Client: The target is an NADPH-dependent ferric siderophore reductase from Actinomycetes.

Target sequence: MSIVPAATSATKKSRPQVNLAVLRREQLSPHMVRIVAGGDGFADFVDNGFVDRYVKIVFPQPGVAYPSPLDLWSIRESMPREQWPFTRTYTLRWVDPAARELAIDFVVHGDEGLAGPWAAKARPGDTLTFTGPGGAYNPAPDADWYLFAGDEAALPAVAACIESLPAEAAGLAFLEVDSEADIQQIAAPAGVKLHWLFRRRVPAGESGLLVQAVAGAGWPAGRVDVFAHGERGYMKALRDVFFVQRGLERKQVSLSGYWAKGRVEDDFQAEKKLPVGQI

Starting binder: MKRKLSRFELIAKNKNGKFKLSAIAPEIDEKEAKEILKSLRKLAKKAVKNGYISADDVKIKLIEKEN

Modelled complex:
């Protein structure tokens, strides 16, 4: 059993480590795999009350010996930084406290990346270790309507946000995916119109469809609350749409880059401190 | 700059009531549009079989392209 005291001498950025077991794998679409995980380690999970929950999943480096189970605090105290496990950020698609389970949806593109291939091959009993959750968004209760925009990487977060809405909510959602085979069921309020944008022959991050659809949409009257997450270049373009063209206040908009075209995850994360990485 | 867009609509009923879903594909020809319609009908049939939507209210159509 791993114990991470949440309240002791922890820094402001410390988040608990949670160790779960994979319970099952579900193929949602050609490019999306759901891992449902649980077990005794669920007792260490502390929900944060946001609908855009995310975790940093921990992946051991091949050929490096680590404590078993993984103990990130011990690793950071005793091992050189180049030997630390890899981390990858993923959305908690849902959390079920009664069942002591949670789900993470993984974008999968063949053998690309680290987390996708792991998820595609995951079996019951495999270890799932993460820190978190993070999160920052809840739908604003004073909004007259909601705007959601996301690509495949953000689809789990957008779906979780939409499903948190009250039944009477109105809005527009724009979701860029590869093709019609990638459409997922989202339990949306009847007043939230879903627009699936198919890039088909164009690589992820290159189509511009998400930006075009949001910029060209006929916006309903009233106060909007916006959740737009996805590829960094898309989010930079949407920043102009929301704050310059539409004149929205910063508190009306949740805008976040999840990845960047042409960047591996570690470079994308390192760039967040630099002007190129800031949104 | 305007791209030629093809718009598809699916109208169906799920546990939350009737809904309309649109799908947008840029720069496709008539053959590709027919293939997408066929794929959407196949997805709808699977969703009916699995109990996610009602068989009686499924409509899928291609809306005329903006040119």
């Amino acid at each position: 059993m791993s114990i991470v005291p949440a309240a002791t001498s922890a820094t402001k950025k410390s988040r608990p480590q949670v160790n779960l077991a994979v319970l099952r794998r579900e193929q949602l679409s050609p490019h999306m795999v759901r891992i449902v995980a649980g077990g005794d380690g669920f007792a260490d999970f502390v929900d944060n009350g946001f609908v855009d929950r995310y975790v940093k999943i921990v992946f051991p480096q091949p050929g490096v010996a680590y404590p078993s189970p993984l103990d990130l605090w011990s690793i950071r105290e005793s091992m050189p930084r180049e030997q630390w496990p890899f981390t990858r950020t993923y959305t908690l698609r849902w959390v079920d406290p009664a069942a002591r389970e949670l789900a993470i949806d993984f974008v999968v593109h063949g053998d690309e990346g680290l987390a996708g291939p792991w998820a595609a091959k995951a079996r019951p009993g495999d270890t799932l270790t993460f820190t978190g959750p993070g999160g920052a968004y809840n739908p604003a209760p004073d909004a007259d309507w909601y705007l959601f925009a996301g690509d495949e990487a953000a689809l789990p977060a957008v779906a979780a946000c939409i499903e948190s809405l009250p039944a009477e909510a109105a809005g527009l959602a724009f979701l860029e995916v590869d093709s019609e085979a990638d459409i997922q069921q989202i339990a949306a309020p009847a007043g939230v119109k879903l627009h699936w944008l198919f890039r088909r022959r164009v690589p992820a991050g290159e189509s511009g469809l998400l930006v075009q659809a949001v910029a060209g949409a006929g916006w309903p009257a009233g106060r909007v609350d916006v959740f737009a997450h996805g590829e960094r270049g898309y989010m930079k373009a949407l920043r102009d749409v929301f704050f310059v063209q539409r004149g929205l206040e910063r508190k009306q908009v949740s805008l976040s880059g999840y990845w960047a075209k042409g960047r591996v995850e570690d470079d994308f994360q390192a760039e967040k401190k630099l002007p190129v990485g800031q949104i | 700059m305007k791209r030629k867009l093809s718009r598809f609509e699916l109208i169906a009923k799920n546990k939350n009531g009737k809904f309309k879903l649109s799908a947008i594909a840029p720069e496709i020809d008539e053959k590709e549009a027919k293939e997408i319609l066929k794929s959407l009908r196949k997805l709808a049939k699977k969703a009916v079989k699995n109990g996610y939507i009602s068989a009686d209210d499924v409509k899928i159509k291609l809306i005329e392209k903006e040119n």

Consultant: All structures and binding effects here are computed, with nothing measured experimentally.

Client: What about p.Asn16Arg with p.Tyr52Trp? In the binder's loops, Asn16 hydrogen-bonds to the target's Ala188 backbone and Tyr52 rests against its Gln185.

Consultant: The pair is predicted to be harmless but no improvement, so the starting binder remains the working design. Arg16 loses the bond, while Trp52 gains one to Gln185, perhaps an even trade.

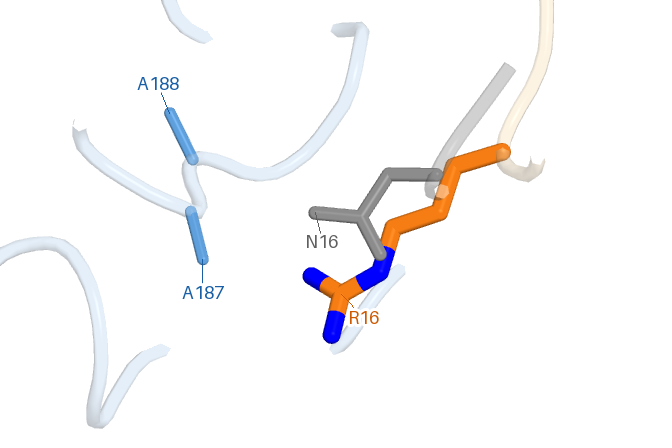
Binder p.Asn16Arg near target Ala187 and Ala188, with the old side chain gray, the new orange and target residues blue. Here and below, any dashes link polar atoms that lie close in one sampled model; only those that persist from model to model count as bonds in the text.

Client: And p.Ala25Leu with p.Leu40Gly? Ala25, in the binder's second strand, lies against target Phe198; helical Leu40 grazes target Glu180 and Ile183.

Consultant: This is predicted to be very harmful and is dropped. No reliable binding arrangement emerges. Leucine may crowd the strand, or glycine may destabilize the helix.

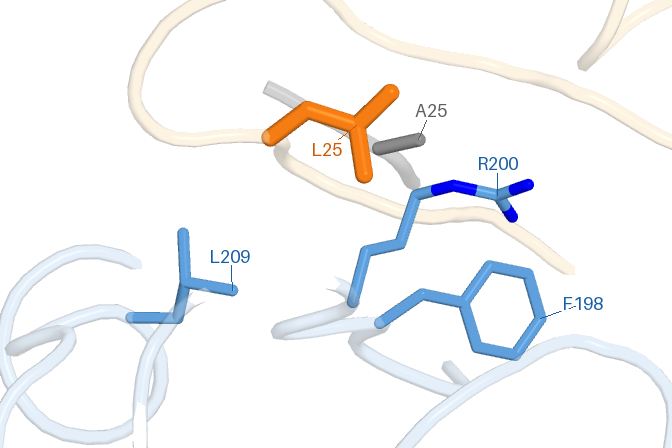
Binder p.Ala25Leu beside target Phe198, Arg200 and Leu209.

Client: What of p.Ser22Thr and p.Ser39Ala? Strand residue Ser22 hydrogen-bonds to target His195 and the Leu194 and Trp196 backbones; helical Ser39 bonds to target Glu180.

Consultant: They are predicted to be very helpful and enter the working design. The backbone pairing survives, while nonbonded packing replaces the hydrogen bonds to His195 and Glu180. Threonine favors strands and alanine helices, so both may steady the fold.

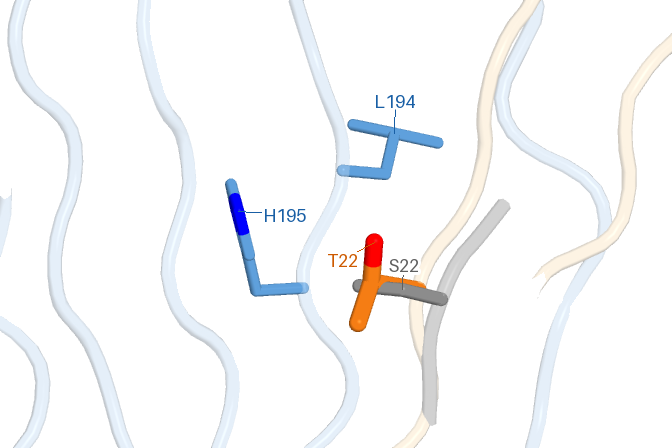
Binder p.Ser22Thr beside target Leu194 and His195.

Client: How about p.Glu35Asn with p.Ala39Met? On the binder's helix, Glu35 sits near the target's similarly charged Glu180, which Ala39 touches.

Consultant: The prediction is harmful, so neither stays. Asn35 removes the repulsion and Met39 still meets Glu180, leaving the loss unexplained by contacts. Asparagine's poor helix preference or methionine's bulk could matter.

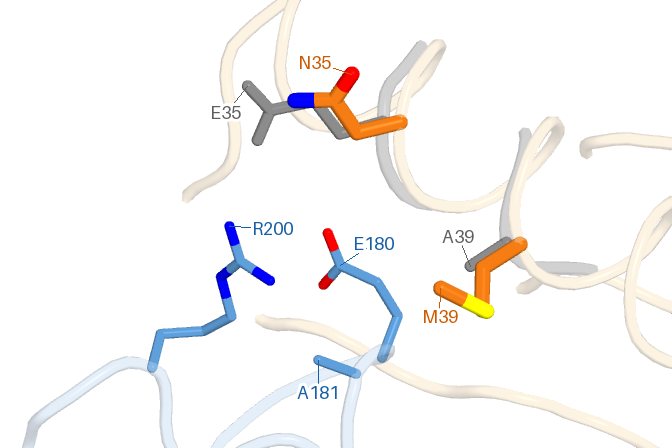
Binder p.Ala39Met and p.Glu35Asn near target Glu180, Ala181 and Arg200.

Client: Take p.Lys20Glu and p.Pro26Glu, both in the second strand. Lys20 brushes target Lys193 and Leu194; Pro26 leans on target Leu209.

Consultant: Predicted to be severely harmful, this mutant is discarded. Its placement is uncertain, but putting charge against hydrophobic Leu209 is a plausible cost.

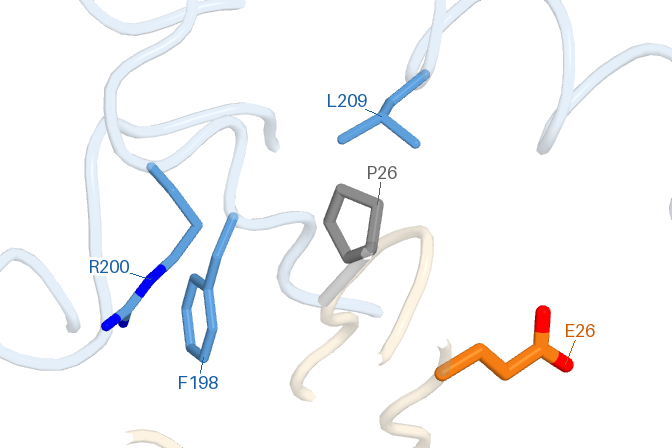
Binder p.Pro26Glu, overlaid on the earlier pose, near target Phe198, Arg200 and Leu209.

Client: What happens with p.Leu5Ile and p.Glu35Pro? First-strand Leu5 skims target Leu209 and Gln212, and Glu35 still faces Glu180.

Consultant: They are predicted to be harmful and are left out. Ile5 makes no lasting contact, and binder Arg3 loses its bonds to target Ser207 and Gln212. Proline may also distort the helix.

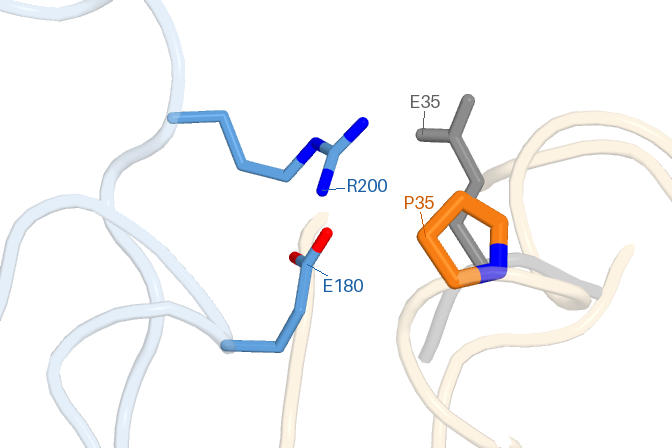
Binder p.Glu35Pro near target Glu180 and Arg200.

Client: And p.Asn14Met with p.Asn16Asp? First-strand Asn14 lightly touches target Ala190; Asn16 now grazes target Ala167 and Ala190.

Consultant: This pair is predicted to be helpful and joins the working design. Met14 settles against Ala190, Asp16 stays peripheral, and binder Tyr52 trades Gln185 for a bond to the target's Ala188 backbone. Covering the nonpolar alanine may help, though neither substitution is isolated.

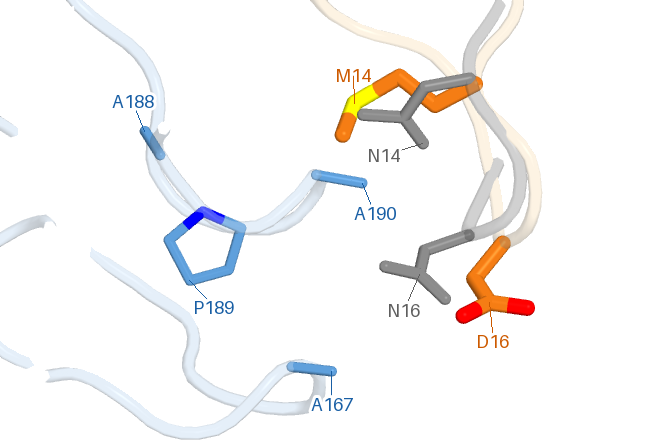
Binder p.Asn14Met and p.Asn16Asp near target Ala167, Ala188, Pro189 and Ala190.

Client: Consider p.Thr22Ser with p.Tyr52Leu. Thr22 pairs with the target strand and touches His195; Tyr52 contacts target Ala187 and bonds to Ala188.

Consultant: That is predicted to be harmful, so threonine and tyrosine remain. Ser22 regains its His195 bond, while Leu52 lies against Gln185 without bonding to Ala188. Losing threonine's methyl or the aromatic side chain could be responsible.

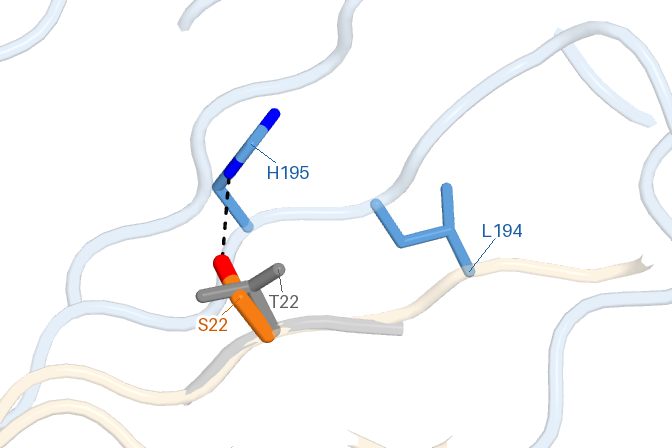
Binder p.Thr22Ser beside target Leu194 and His195.

Client: What about p.Ile28Met and p.Glu35Arg? Loop residue Ile28 just reaches target Arg200, and Glu35 neighbors Glu180.

Consultant: The mutant is predicted to be strongly harmful and is rejected. Arg35 forms a salt bridge with Glu180, while Met28 holds no stable contact. These contacts don't explain so large a loss.

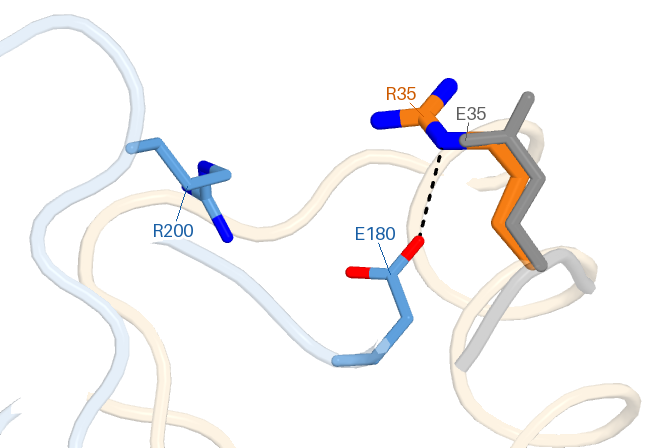
Binder p.Glu35Arg near target Glu180 and Arg200.

Client: And p.Glu35Ala with p.Ala47Met? Glu35 has that same acidic neighbor, and helical Ala47 scarcely meets target Gln185.

Consultant: Together they are predicted to be helpful, and the working design takes both. Met47 presses against Gln185, and Ala35 removes the repulsion while suiting a helix. Other mutants removing that charge fare worse, so charge relief alone may not explain it.

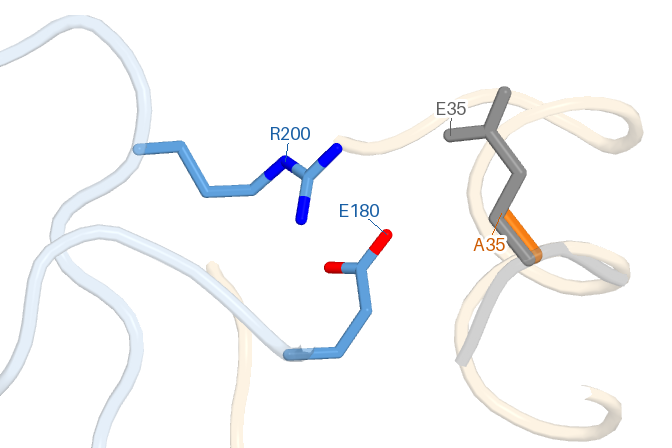
Binder p.Glu35Ala near target Glu180 and Arg200.

Client: How do p.Met14Arg and p.Ala25Ile fare? Met14 covers target Ala190, and Ala25 touches target Phe198.

Consultant: They are predicted to be very harmful and are not kept. Arg14 swaps its packing for a bond to the target's Ala188 backbone. Ile25 also reaches target Arg200, and binder Glu27 loses its backbone bond to target Arg201. As with leucine, position 25 may be overcrowded.

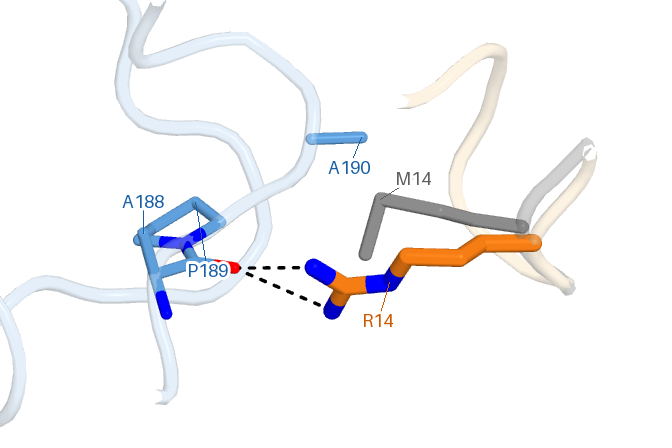
Binder p.Met14Arg near target Ala188, Pro189 and Ala190.

Client: What of p.Met14Phe with p.Gly17Thr? Met14 rests on Ala190, which second-strand Gly17 only brushes.

Consultant: A strongly harmful effect is predicted, so both are dropped. The contacts hardly change and offer no explanation. Possibly the turn into the strand needs glycine's flexibility.

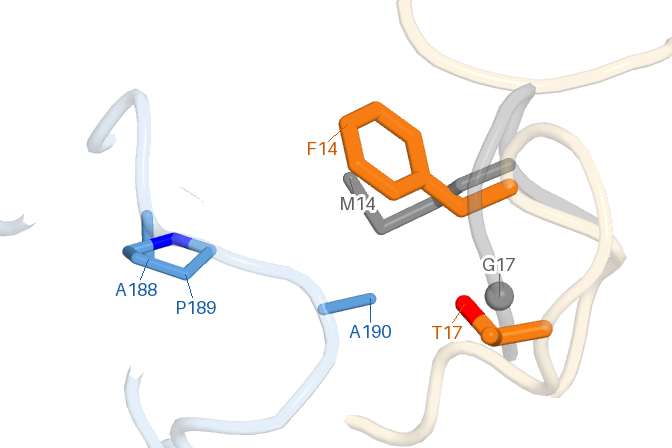
Binder p.Met14Phe and p.Gly17Thr near target Ala188, Pro189 and Ala190.

Client: And p.Asp16Lys with p.Asp29Asn, both in loops? Asp16 skims target Ala190; Asp29 has no consistent target partner.

Consultant: These are predicted to be harmless, without benefit, and the working design stands. Lys16 remains marginal and Asn29 unengaged, suggesting charge matters little here.

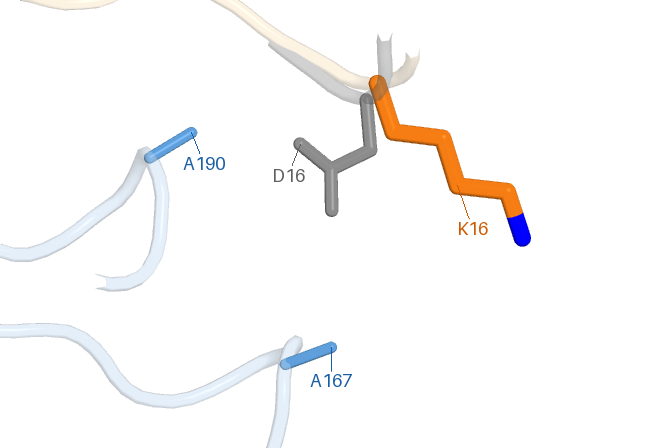
Binder p.Asp16Lys near target Ala167 and Ala190.

Client: What about p.Lys18Gln with p.Ala23Lys, in the second strand? Lys18 makes a backbone-mediated bond to target Lys193, and Ala23 sits against target Phe198.

Consultant: This mutant is predicted to be severely harmful and is set aside. It has no dependable pose; a long, charged lysine may not fit against Phe198.

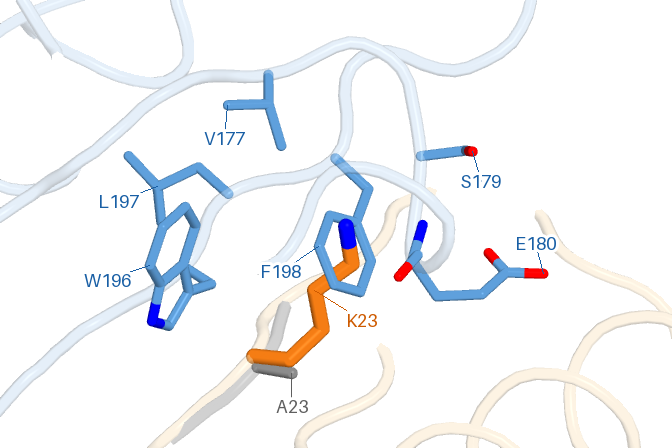
Binder p.Ala23Lys, overlaid on the earlier pose, near target Glu180, Trp196, Leu197 and Phe198.

Client: Which design is best overall?

Consultant: The one carrying p.Asn14Met, p.Asn16Asp, p.Ser22Thr, p.Glu35Ala, p.Ser39Ala and p.Ala47Met. It is predicted to be far better than the start, with a confidently modelled interface.

Its sequence: MKRKLSRFELIAKMKDGKFKLTAIAPEIDEKEAKAILKALRKLAKKMVKNGYISADDVKIKLIEKEN

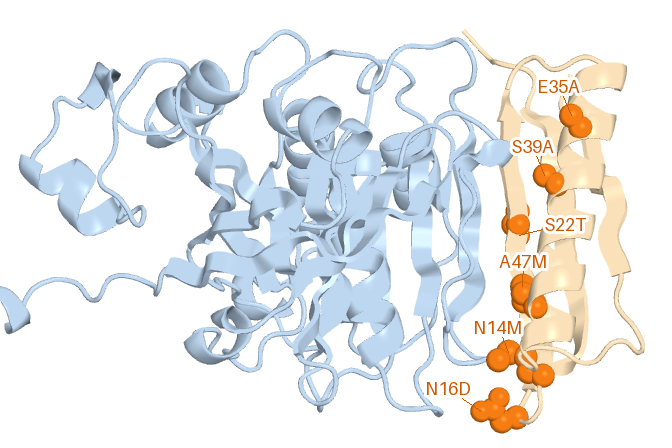
The final complex, with the target pale blue, the binder pale orange and substituted side chains as orange spheres.

Client: What does this target want from a binder?

Consultant: The predictions favor a strand pairing through binder Lys20, Thr22 and Ile24 with the target's Leu194, Trp196 and Phe198 backbones. They favor small alanines at 23 and 25 against Phe198, Pro26 against Leu209, and flexible, nonpolar Met14 over Ala190.

Along the binder's helix, they favor alanines at 35 and 39 near target Glu180, with Leu43 and Met47 against Gln185 and aromatic Tyr52 close by. Binder Glu32 forms salt bridges with target Arg200 and Arg201, and Arg3 bonds to Ser207 and Gln212.

They argue against bulk at 23 or 25, charge at 26, glycine or proline within the helix, and replacing Gly17. Because the substitutions come in pairs, each individual preference remains an inference.